# Side-chain preferences of a minibinder against a bacterial ABC transporter

A phenylalanine on a helix of the target, a bacterial ABC transporter, meets both helices of the starting design, a 65-residue minibinder. Other aromatic side chains, prolines and basic residues make up much of the site.

Target sequence: MATENKGDLSMAPAFRCTGLIKSYPGFRLGPLDMELEPGVVLGFIGPNGSGKTTTMRCLSGLVRPDAGDVELCGRAVDHADPHWKADVAIVTHRQPFYENWSGARNLAFLAKFYPAWSADTAAALAQRFDLALGTRVRNLSRGNRAKLGIVAALAAGPRLLLLDEPTAGLDPVVRDDVLSVLFDLLESGDRTVFYSTHILSDIGRLADELAFLVDGQVVLRQPVDDLVENWRSITFRLSGEQPELTGAVYCERSGDDGRTISCDGDLTAAHLGELGAEHIRPTPMGIDEIAVHIMKGGYHVAADQG

Starting binder: RDRNRKIRSMPYELFDLFQYAIDQLQEIEERSDDGDGDDDRAIKALRELIRILVRLMEKLLDRID

The two are predicted to dock like this:
Amino acid sequence: MATENKGDLSMAPAFRCTGLIKSYPGFRLGPLDMELEPGVVLGFIGPNGSGKTTTMRCLSGLVRPDAGDVELCGRAVDHADPHWKADVAIVTHRQPFYENWSGARNLAFLAKFYPAWSADTAAALAQRFDLALGTRVRNLSRGNRAKLGIVAALAAGPRLLLLDEPTAGLDPVVRDDVLSVLFDLLESGDRTVFYSTHILSDIGRLADELAFLVDGQVVLRQPVDDLVENWRSITFRLSGEQPELTGAVYCERSGDDGRTISCDGDLTAAHLGELGAEHIRPTPMGIDEIAVHIMKGGYHVAADQG
Amino acid sequence: RDRNRKIRSMPYELFDLFQYAIDQLQEIEERSDDGDGDDDRAIKALRELIRILVRLMEKLLDRID
């Protein structure tokens, strides 16, 4: 059976940005060229100040980029016509509720603006979170406001879910509750998610792919399985200057001749041996170490172990 | 007919402004300390704007239905 579906917008990327640039004093995001396929959960990892929130704000239409184009679910982002927003929901650490109303009143109000709103989803998630929907939002704890934000975003029925540090500032129990709900929801594979965080433990279990943002640029994007299976820390001894090693994203020197590199498996012991390296010892890396080395990169000198 | 399309879009344009106003209010509240008079005035103004936007959006949605 032929599988190509011409004209079916379900095959369009959930988002695409092309040449996206946004500048502030002392910081520049981009140019970014990035897209997300439907059904994929993408973790967007970077240190604070790397441009994660700026990227999310441009994709959500809260901020107009200085250059480039954004498409959401096959539609160009048009600030004069907000109908594209029905397909996208964003969760941040700030929740857009009218504080004088109860959670229930806020959800009923929001439902008027989202054609795909599911009252059943809202009720099920509120029950799962044990939310007091009769309580005014101003009287909810920070954790319960965050949970209500998740309820609203998921009940809106989005084709693309943008999560901007959704657990930031929450205590560990609330964080675990939120991540549990997200994990269960995303395991079905029907949702498309762009999840920005500086905390890898939040997303390493959920994501299909990780993209790493450093100083306004995506420096690497790979499937989580490739990161877990292929990346190696390789220690060796090498006299003299180390040549540039294609594929190494982190290099560390110990003493005069000791070297440690981090790479995705393209650099082999045979290649290192041809360069004069001795005592070559590859070991698997944990995903947390891989992420740190990708984000730090460059050449480093190890502290003396003695 | 074209007028009806513009009338039906107006509550959603106001909803966009409502969301922006709440985001701005929360940003100021997060950085503000007690005793900053300019921030206190901005907070009060944003709260009043949000109340007005809610009333207007609800009235427009009722007239469309």
């Amino acid at each position: 059976m032929a599988t190509e579906n011409k004209g079916d917008l379900s095959m369009a990327p959930a988002f695409r940005c092309t040449g996206l640039i946004k500048s502030y004093p002392g910081f520049r995001l981009g140019p970014l060229d990035m897209e997300l396929e439907p059904g994929v959960v993408l973790g967007f990892i970077g240190p604070n100040g790397s441009g994660k929130t700026t990227t999310m704000r441009c994709l959500s239409g809260l901020v107009r980029p200085d250059a480039g184009d954004v498409e959401l679910c096959g539609r160009a982002v048009d600030h004069a016509d907000p109908h594209w927003k029905a397909d996208v929901a964003i969760v941040t650490h700030r929740q857009p509720f009218y504080e004088n109303w109860s959670g229930a009143r806020n959800l009923a109000f929001l439902a008027k603006f989202y054609p795909a709103w599911s009252a059943d989803t809202a009720a099920a998630l509120a029950q799962r979170f044990d939310l007091a929907l009769g309580t005014r939002v101003r009287n909810l704890s920070r954790g319960n406001r965050a949970k209500l934000g998740i309820v609203a975003a998921l009940a809106a029925g989005p084709r693309l879910l943008l999560l901007d540090e959704p657990t930031a500032g929450l205590d560990p129990v609330v964080r675990d509750d939120v991540l549990s709900v997200l994990f269960d929801l995303l395991e079905s594979g029907d949702r498309t998610v762009f999840y920005s965080t500086h905390i890898l433990s939040d997303i390493g279990r959920l994501a299909d792919e990780l993209a790493f943002l450093v100083d306004g640029q995506v420096v690497l994007r790979q499937p989580v399985d490739d990161l877990v299976e292929n990346w190696r820390s390789i220690t060796f001894r090498l006299s003299g200057e180390q040549p540039e090693l294609t594929g190494a994203v982190y290099c560390e020197r110990s003493g005069d001749d000791g070297r440690t590199i981090s790479c995705d498996g393209d650099l082999t012991a045979a290649h290192l041996g041809e360069l004069g390296a001795e005592h070559i010892r590859p070991t698997p890396m944990g995903i947390d170490e891989i992420a740190v080395h990708i984000m730090k990169g460059g050449y480093h000198v190890a502290a003396d172990q003695g | 007919r074209d007028r009806n399309r513009k009338i039906r879009s107006m509550p959603y344009e106001l909803f966009d402004l409502f969301q922006y106003a709440i985001d701005q209010l929360q940003e100021i509240e997060e950085r503000s300390d007690d005793g900053d008079g300019d921030d206190d005035r901005a907070i009060k103004a944003l709260r009043e704007l949000i109340r007005i936007l809610v009333r207007l959006m609800e009235k427009l949605l009722d007239r469309i239905d």

All structures and outcomes described here come from computational prediction and assessment of the interface, and none is measured. Each mutant is built on the baseline, the best design up to that point, and every mutation is in the binder.

## 1. Phe15Ile + Phe18Leu + Leu61Ile

For predicted binding, Phe15Ile + Phe18Leu + Leu61Ile is very harmful. In the baseline, binder Phe15 lies against target Leu110, Phe113 and Tyr114, binder Phe18 against target Phe109, and binder Leu61 against target Lys112 and Phe113. The mutant cannot be placed reliably, so its contacts are unknown. Removing the rings may leave this hydrophobic patch poorly filled. The starting design remains the baseline.

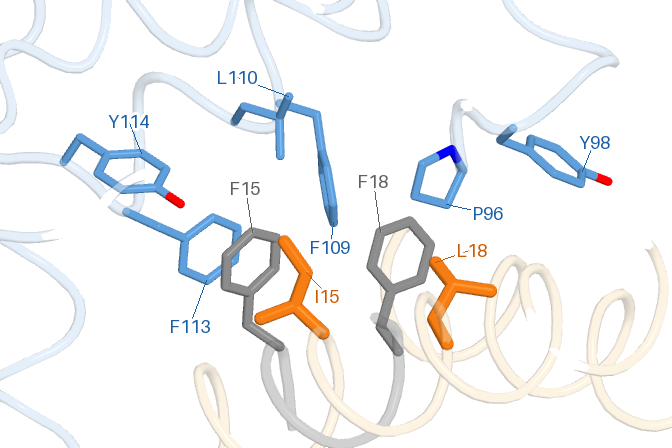
Phe15Ile and Phe18Leu, with old side chains in gray and new in orange, near target Phe109, Leu110, Phe113 and Tyr114 in blue. Each close-up shows one of several predicted models, with close polar atoms joined by dashes; the text counts only contacts that most of the models share.

## 2. Arg5Gln + Gln26Trp

Arg5Gln + Gln26Trp gives a gain in predicted affinity. Binder position 5 has no stable contact before or after. On the first helix, Gln26 touches target Arg94 and hydrogen-bonds to the Gln95 backbone; tryptophan gives up that bond and rests against target His93 and Arg94. Binder Glu27 also gains a salt bridge to Arg94. A broad ring plausibly suits these flat side chains, though its effect is not isolated. Both mutations are kept.

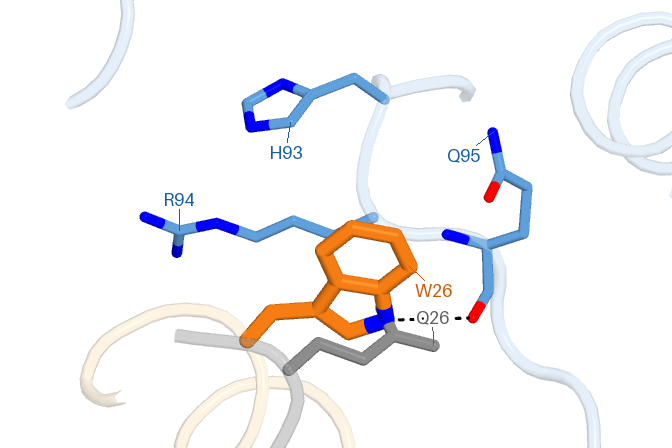
Gln26Trp beside target His93, Arg94 and Gln95.

## 3. Ser9Ala + Pro11Ala

Compared with the baseline, Ser9Ala + Pro11Ala ranks higher for predicted binding. Binder Ala9 reaches target Pro82, where serine had no lasting contact, and Ala11 settles against target Phe113, which proline only grazed. Binder Arg8 and Asp62 gain polar contacts with target Lys112, while binder Asp23 loses its salt bridges. Alanine favors helices and may steady this stretch. Both mutations carry forward.

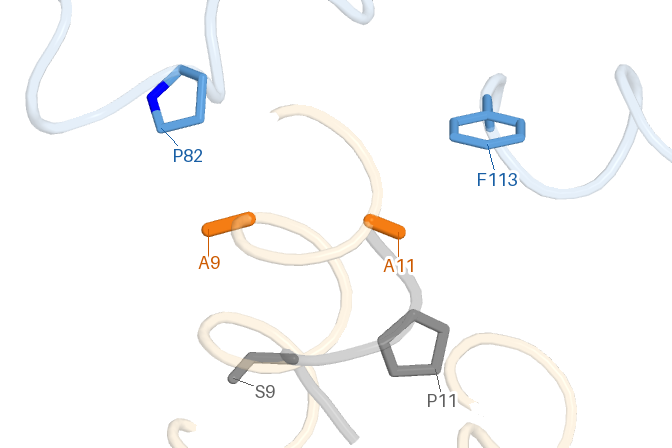
Ser9Ala and Pro11Ala with target Pro82 and Phe113.

## 4. Phe15Ile + Glu58Val

With Phe15Ile + Glu58Val, modelled binding falls sharply. Binder Ile15 still touches target Phe113 but no longer Leu110. On the second helix, Val58 retains contact with target Trp101 and Phe109 but cannot form glutamate's salt bridge to target Arg105. Shorter reach, lost charge or both could be responsible, and neither mutation is kept.

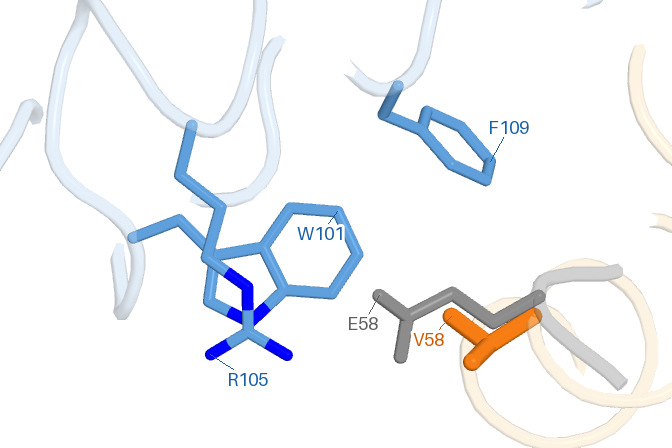
Glu58Val among target Trp101, Arg105 and Phe109.

## 5. Glu30Asp + Arg51Glu + Leu61Gln

The computed change in binding for Glu30Asp + Arg51Glu + Leu61Gln is a large decrease. The binder's shorter Asp30 loses the salt bridge to target Arg94, although Glu51 adds hydrogen bonds to target Tyr98 and Asn100. Binder Gln61 stays on target Lys112 but exchanges Phe113 for Phe109. A polar amide may be a poor substitute for leucine beside these rings. The baseline stands.

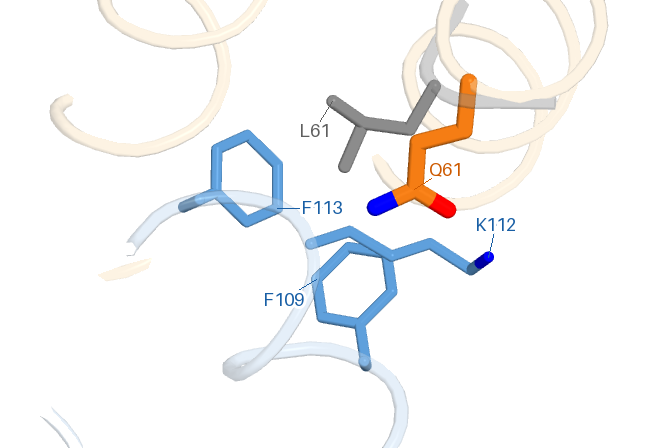
Leu61Gln near target Phe109, Lys112 and Phe113.

## 6. Gln5Arg + Asp16Glu

Gln5Arg + Asp16Glu is expected to leave affinity about the same. Binder position 5 loses only a glancing contact with target His83. Binder Glu16 lies against target Lys85 without aspartate's salt bridge, while binder Asp23 regains one to target Arg57. These shifts may offset one another, and the mutant is set aside.

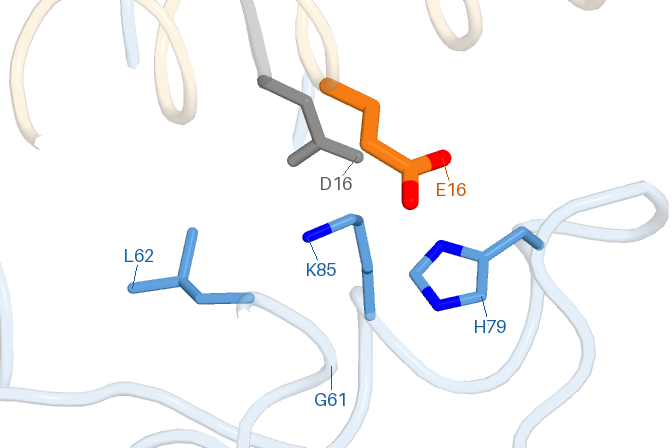
Asp16Glu with target Leu62, His79 and Lys85.

## 7. Ala42Arg + Leu61Phe

Ala42Arg + Leu61Phe is beneficial for predicted binding. Binder position 42 forms no persistent contact with either side chain. Binder Phe61 meets target Lys112 and Phe113, as leucine did, while binder Ala11 and Asp62 lose contacts there. The list of partners does not explain the gain, but a ring may cover the lysine's aliphatic stem and the neighboring phenylalanine more fully. Both mutations join the baseline.

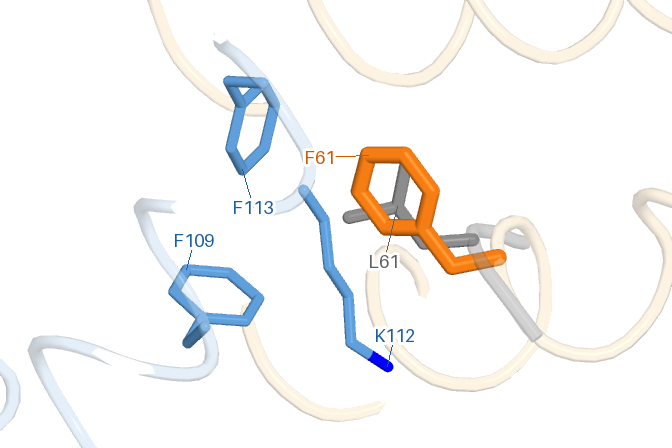
Leu61Phe beside target Phe109, Lys112 and Phe113.

## 8. Phe15Leu + Val54Leu

Phe15Leu + Val54Leu brings a loss in predicted affinity. Like isoleucine before it, binder Leu15 keeps target Phe113 but loses Leu110. Binder Leu54 adds target Phe109 to its contacts with Tyr98 and Trp101, while binder Phe18 comes away from target Pro96 and Phe97. The missing ring at position 15 is a plausible cause. Neither mutation is retained.

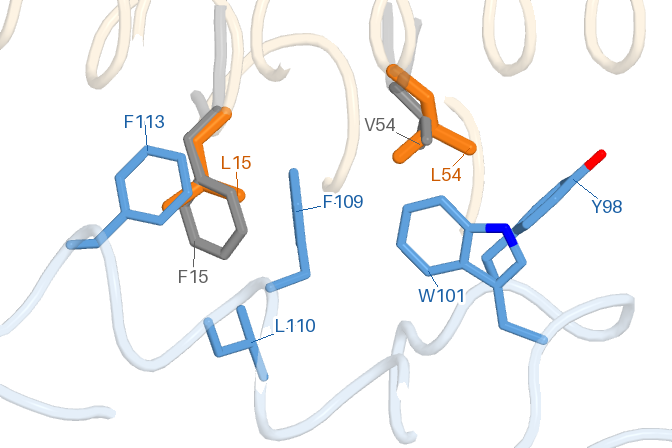
Phe15Leu and Val54Leu with target Tyr98, Trp101, Phe109, Leu110 and Phe113.

## 9. Glu30Leu + Phe61Tyr

Glu30Leu + Phe61Tyr ranks far below the baseline for computed binding. Binder Leu30 forfeits the salt bridge to target Arg94 and finds no regular partner. Binder Tyr61 preserves the ring's packing and hydrogen-bonds to the backbone of target Lys112, while binder Arg8 loses its own bond to that backbone. Either the lost charge pair or the cost of accommodating a hydroxyl could matter. Both mutations are dropped.

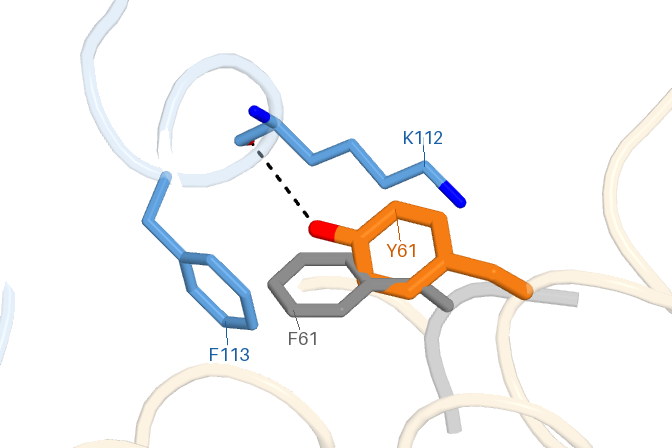
Phe61Tyr against target Lys112 and Phe113.

## 10. Gln19Ile + Ile22His + Asp23Glu

With Gln19Ile + Ile22His + Asp23Glu, predicted binding goes up. Binder Ile19 rests on target Leu62, whereas glutamine only brushed target Ile90 and Pro96. Binder His22 keeps the contact with target Pro96 and adds a hydrogen bond to the Phe97 backbone, and binder Glu23 maintains the salt bridge to target Arg57.

Nearby, binder Trp26 gains target Gln95 and Pro96, and binder Glu29 pairs with target Arg94, although binder Arg47 parts from target Glu99. Together these changes suggest a closer fit along the target loop. All three mutations are kept.

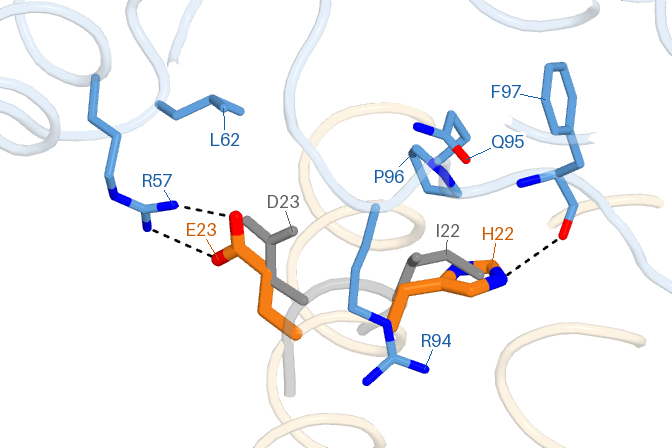
Ile22His and Asp23Glu near target Arg57, Leu62, Arg94, Pro96 and Phe97.

## 11. Phe18Tyr + Arg51Lys

The computed change in binding for Phe18Tyr + Arg51Lys is negligible. Binder Tyr18 stays on target Pro96 and hydrogen-bonds to the backbones of Pro96 and Tyr98, but loses Phe97. Binder Lys51 lies against target Tyr98 as arginine did. The new bonds may merely repay the cost of taking a hydroxyl out of water. The baseline is unchanged.

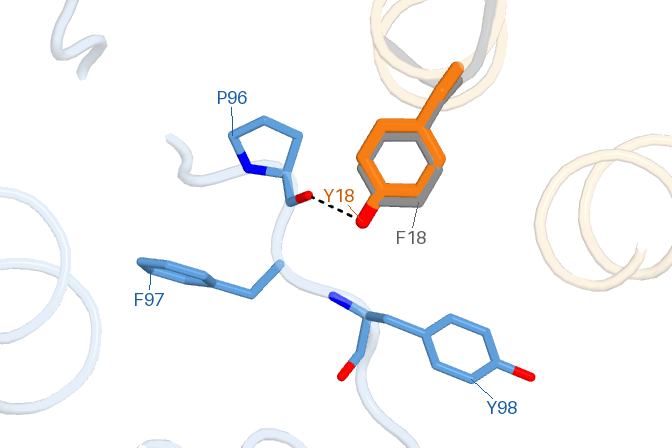
Phe18Tyr along target Pro96, Phe97 and Tyr98.

## 12. Arg8Met + Val54Leu

Arg8Met + Val54Leu is expected to leave affinity essentially intact. Binder Met8 trades a hydrogen bond to the backbone of target Lys112 for packing against Phe113. Binder Leu54 again reaches target Phe109, but binder Met57 loses target Phe113. Packing seems to be redistributed without net benefit, and neither mutation is adopted.

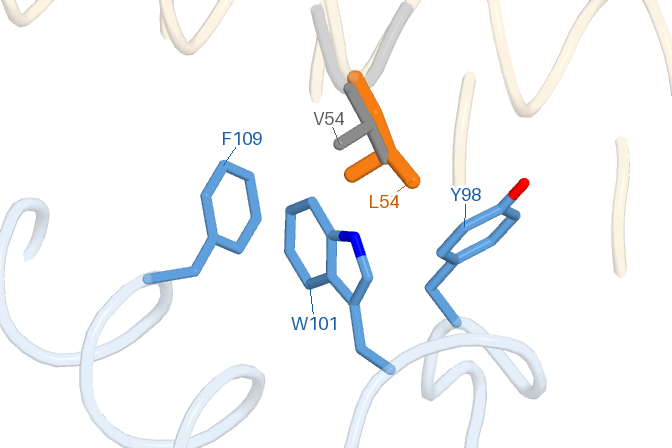
Val54Leu among target Tyr98, Trp101 and Phe109.

## 13. Ala11Tyr + Glu58Gln

For modelled binding, Ala11Tyr + Glu58Gln is harmful. Binder Tyr11 engages target Phe113 and Tyr114, where alanine made only marginal contact, but binder Tyr12 and Phe15 lose target Phe113 and Leu110, respectively. Binder Gln58 retains target Trp101 while losing Phe109 and the Arg105 salt bridge. Lost charge is a plausible cause, as with valine at this position, although the bulky tyrosine may also displace its neighbors. The mutant is discarded.

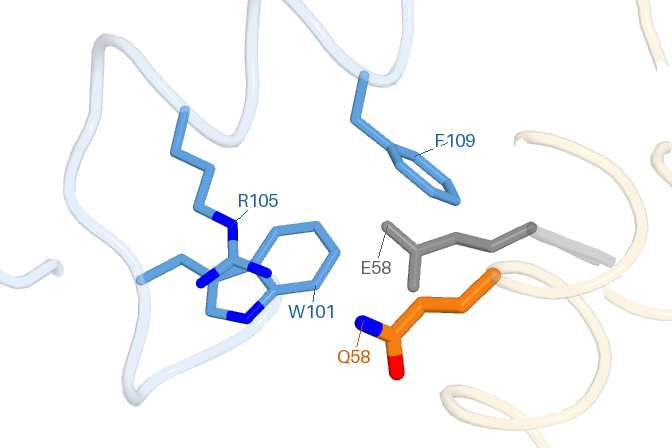
Glu58Gln with target Trp101, Arg105 and Phe109.

## 14. Phe18Tyr + Val54Leu

Phe18Tyr + Val54Leu yields predicted affinity on a par with the baseline. Binder Tyr18 again exchanges target Phe97 for backbone hydrogen bonds, and Leu54 adds target Phe109, while binder His22 loses its bond to Phe97. Neither mutation is kept. The repeated tolerance of Leu54 points to Phe15Leu as the likelier liability in mutant 8.

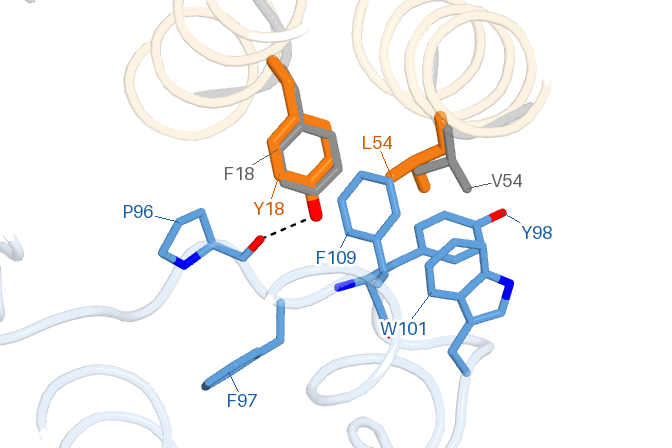
Phe18Tyr and Val54Leu near target Pro96, Phe97, Tyr98, Trp101 and Phe109.

## 15. Met57Arg + Phe61Met

Against the baseline, Met57Arg + Phe61Met ranks much lower for predicted binding. Binder position 57 still touches target Phe109 and Phe113, and position 61 still touches target Lys112 and Phe113, so these contacts alone do not explain the drop. Binder Phe15 does lose target Phe113. A positive charge among aromatic rings and near a lysine is probably costly, and removing the ring at 61 may add to the cost. Neither mutation is carried forward.

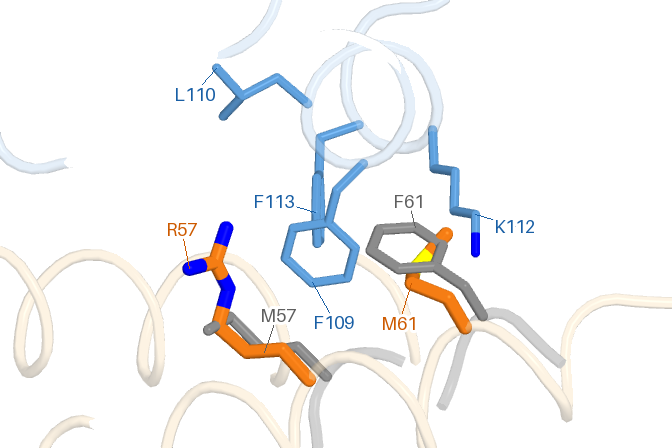
Met57Arg and Phe61Met beside target Phe109, Leu110, Lys112 and Phe113.

## The final design and the preferences of the site

The best design overall is mutant 10, whose predicted binding is far better than that of the starting design. It carries Arg5Gln + Ser9Ala + Pro11Ala + Gln19Ile + Ile22His + Asp23Glu + Gln26Trp + Ala42Arg + Leu61Phe, and its interface is modelled with confidence.

Final binder: RDRNQKIRAMAYELFDLFIYAHEQLWEIEERSDDGDGDDDRRIKALRELIRILVRLMEKLFDRID

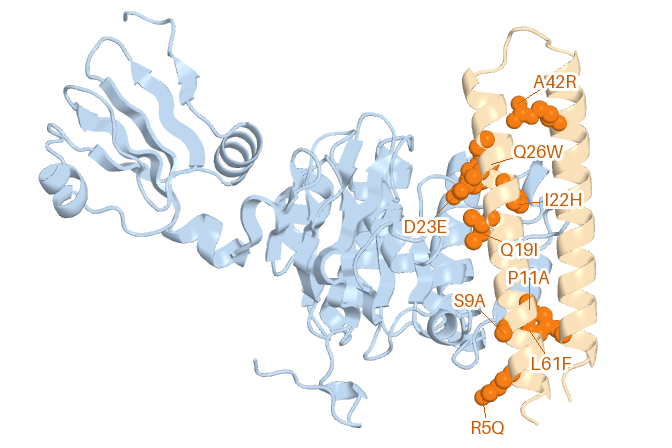
The final complex, with the target in pale blue, the binder in pale orange and side chains that differ from the start as orange spheres.

Because mutations always come in groups, preferences at single positions are inferences. The predictions favor a hydrophobic cover over target Phe109, Leu110 and Phe113, supplied by binder Phe15, Met57 and Phe61, with Tyr12 alongside and alanines at 9 and 11. Along the target loop from Arg94 to Tyr98, they favor an aromatic ring at binder position 18, histidine at 22 and tryptophan at 26, with isoleucine at 19 reaching target Leu62. Acidic binder residues at 16, 23, 29 and 58 pair with target Lys85, Arg57, Arg94 and Arg105, respectively. The binder appears to tolerate tyrosine at 18, lysine at 51 and leucine at 54.

The predictions disfavor mutants that put an aliphatic residue at binder position 15, remove the charge at 58, replace glutamate at 30, or introduce charged or polar groups at 57 or 61. Extra hydrogen bonds alone do not reliably raise predicted affinity, and the favored designs keep the aromatic patch covered while matching the surrounding basic residues with acids.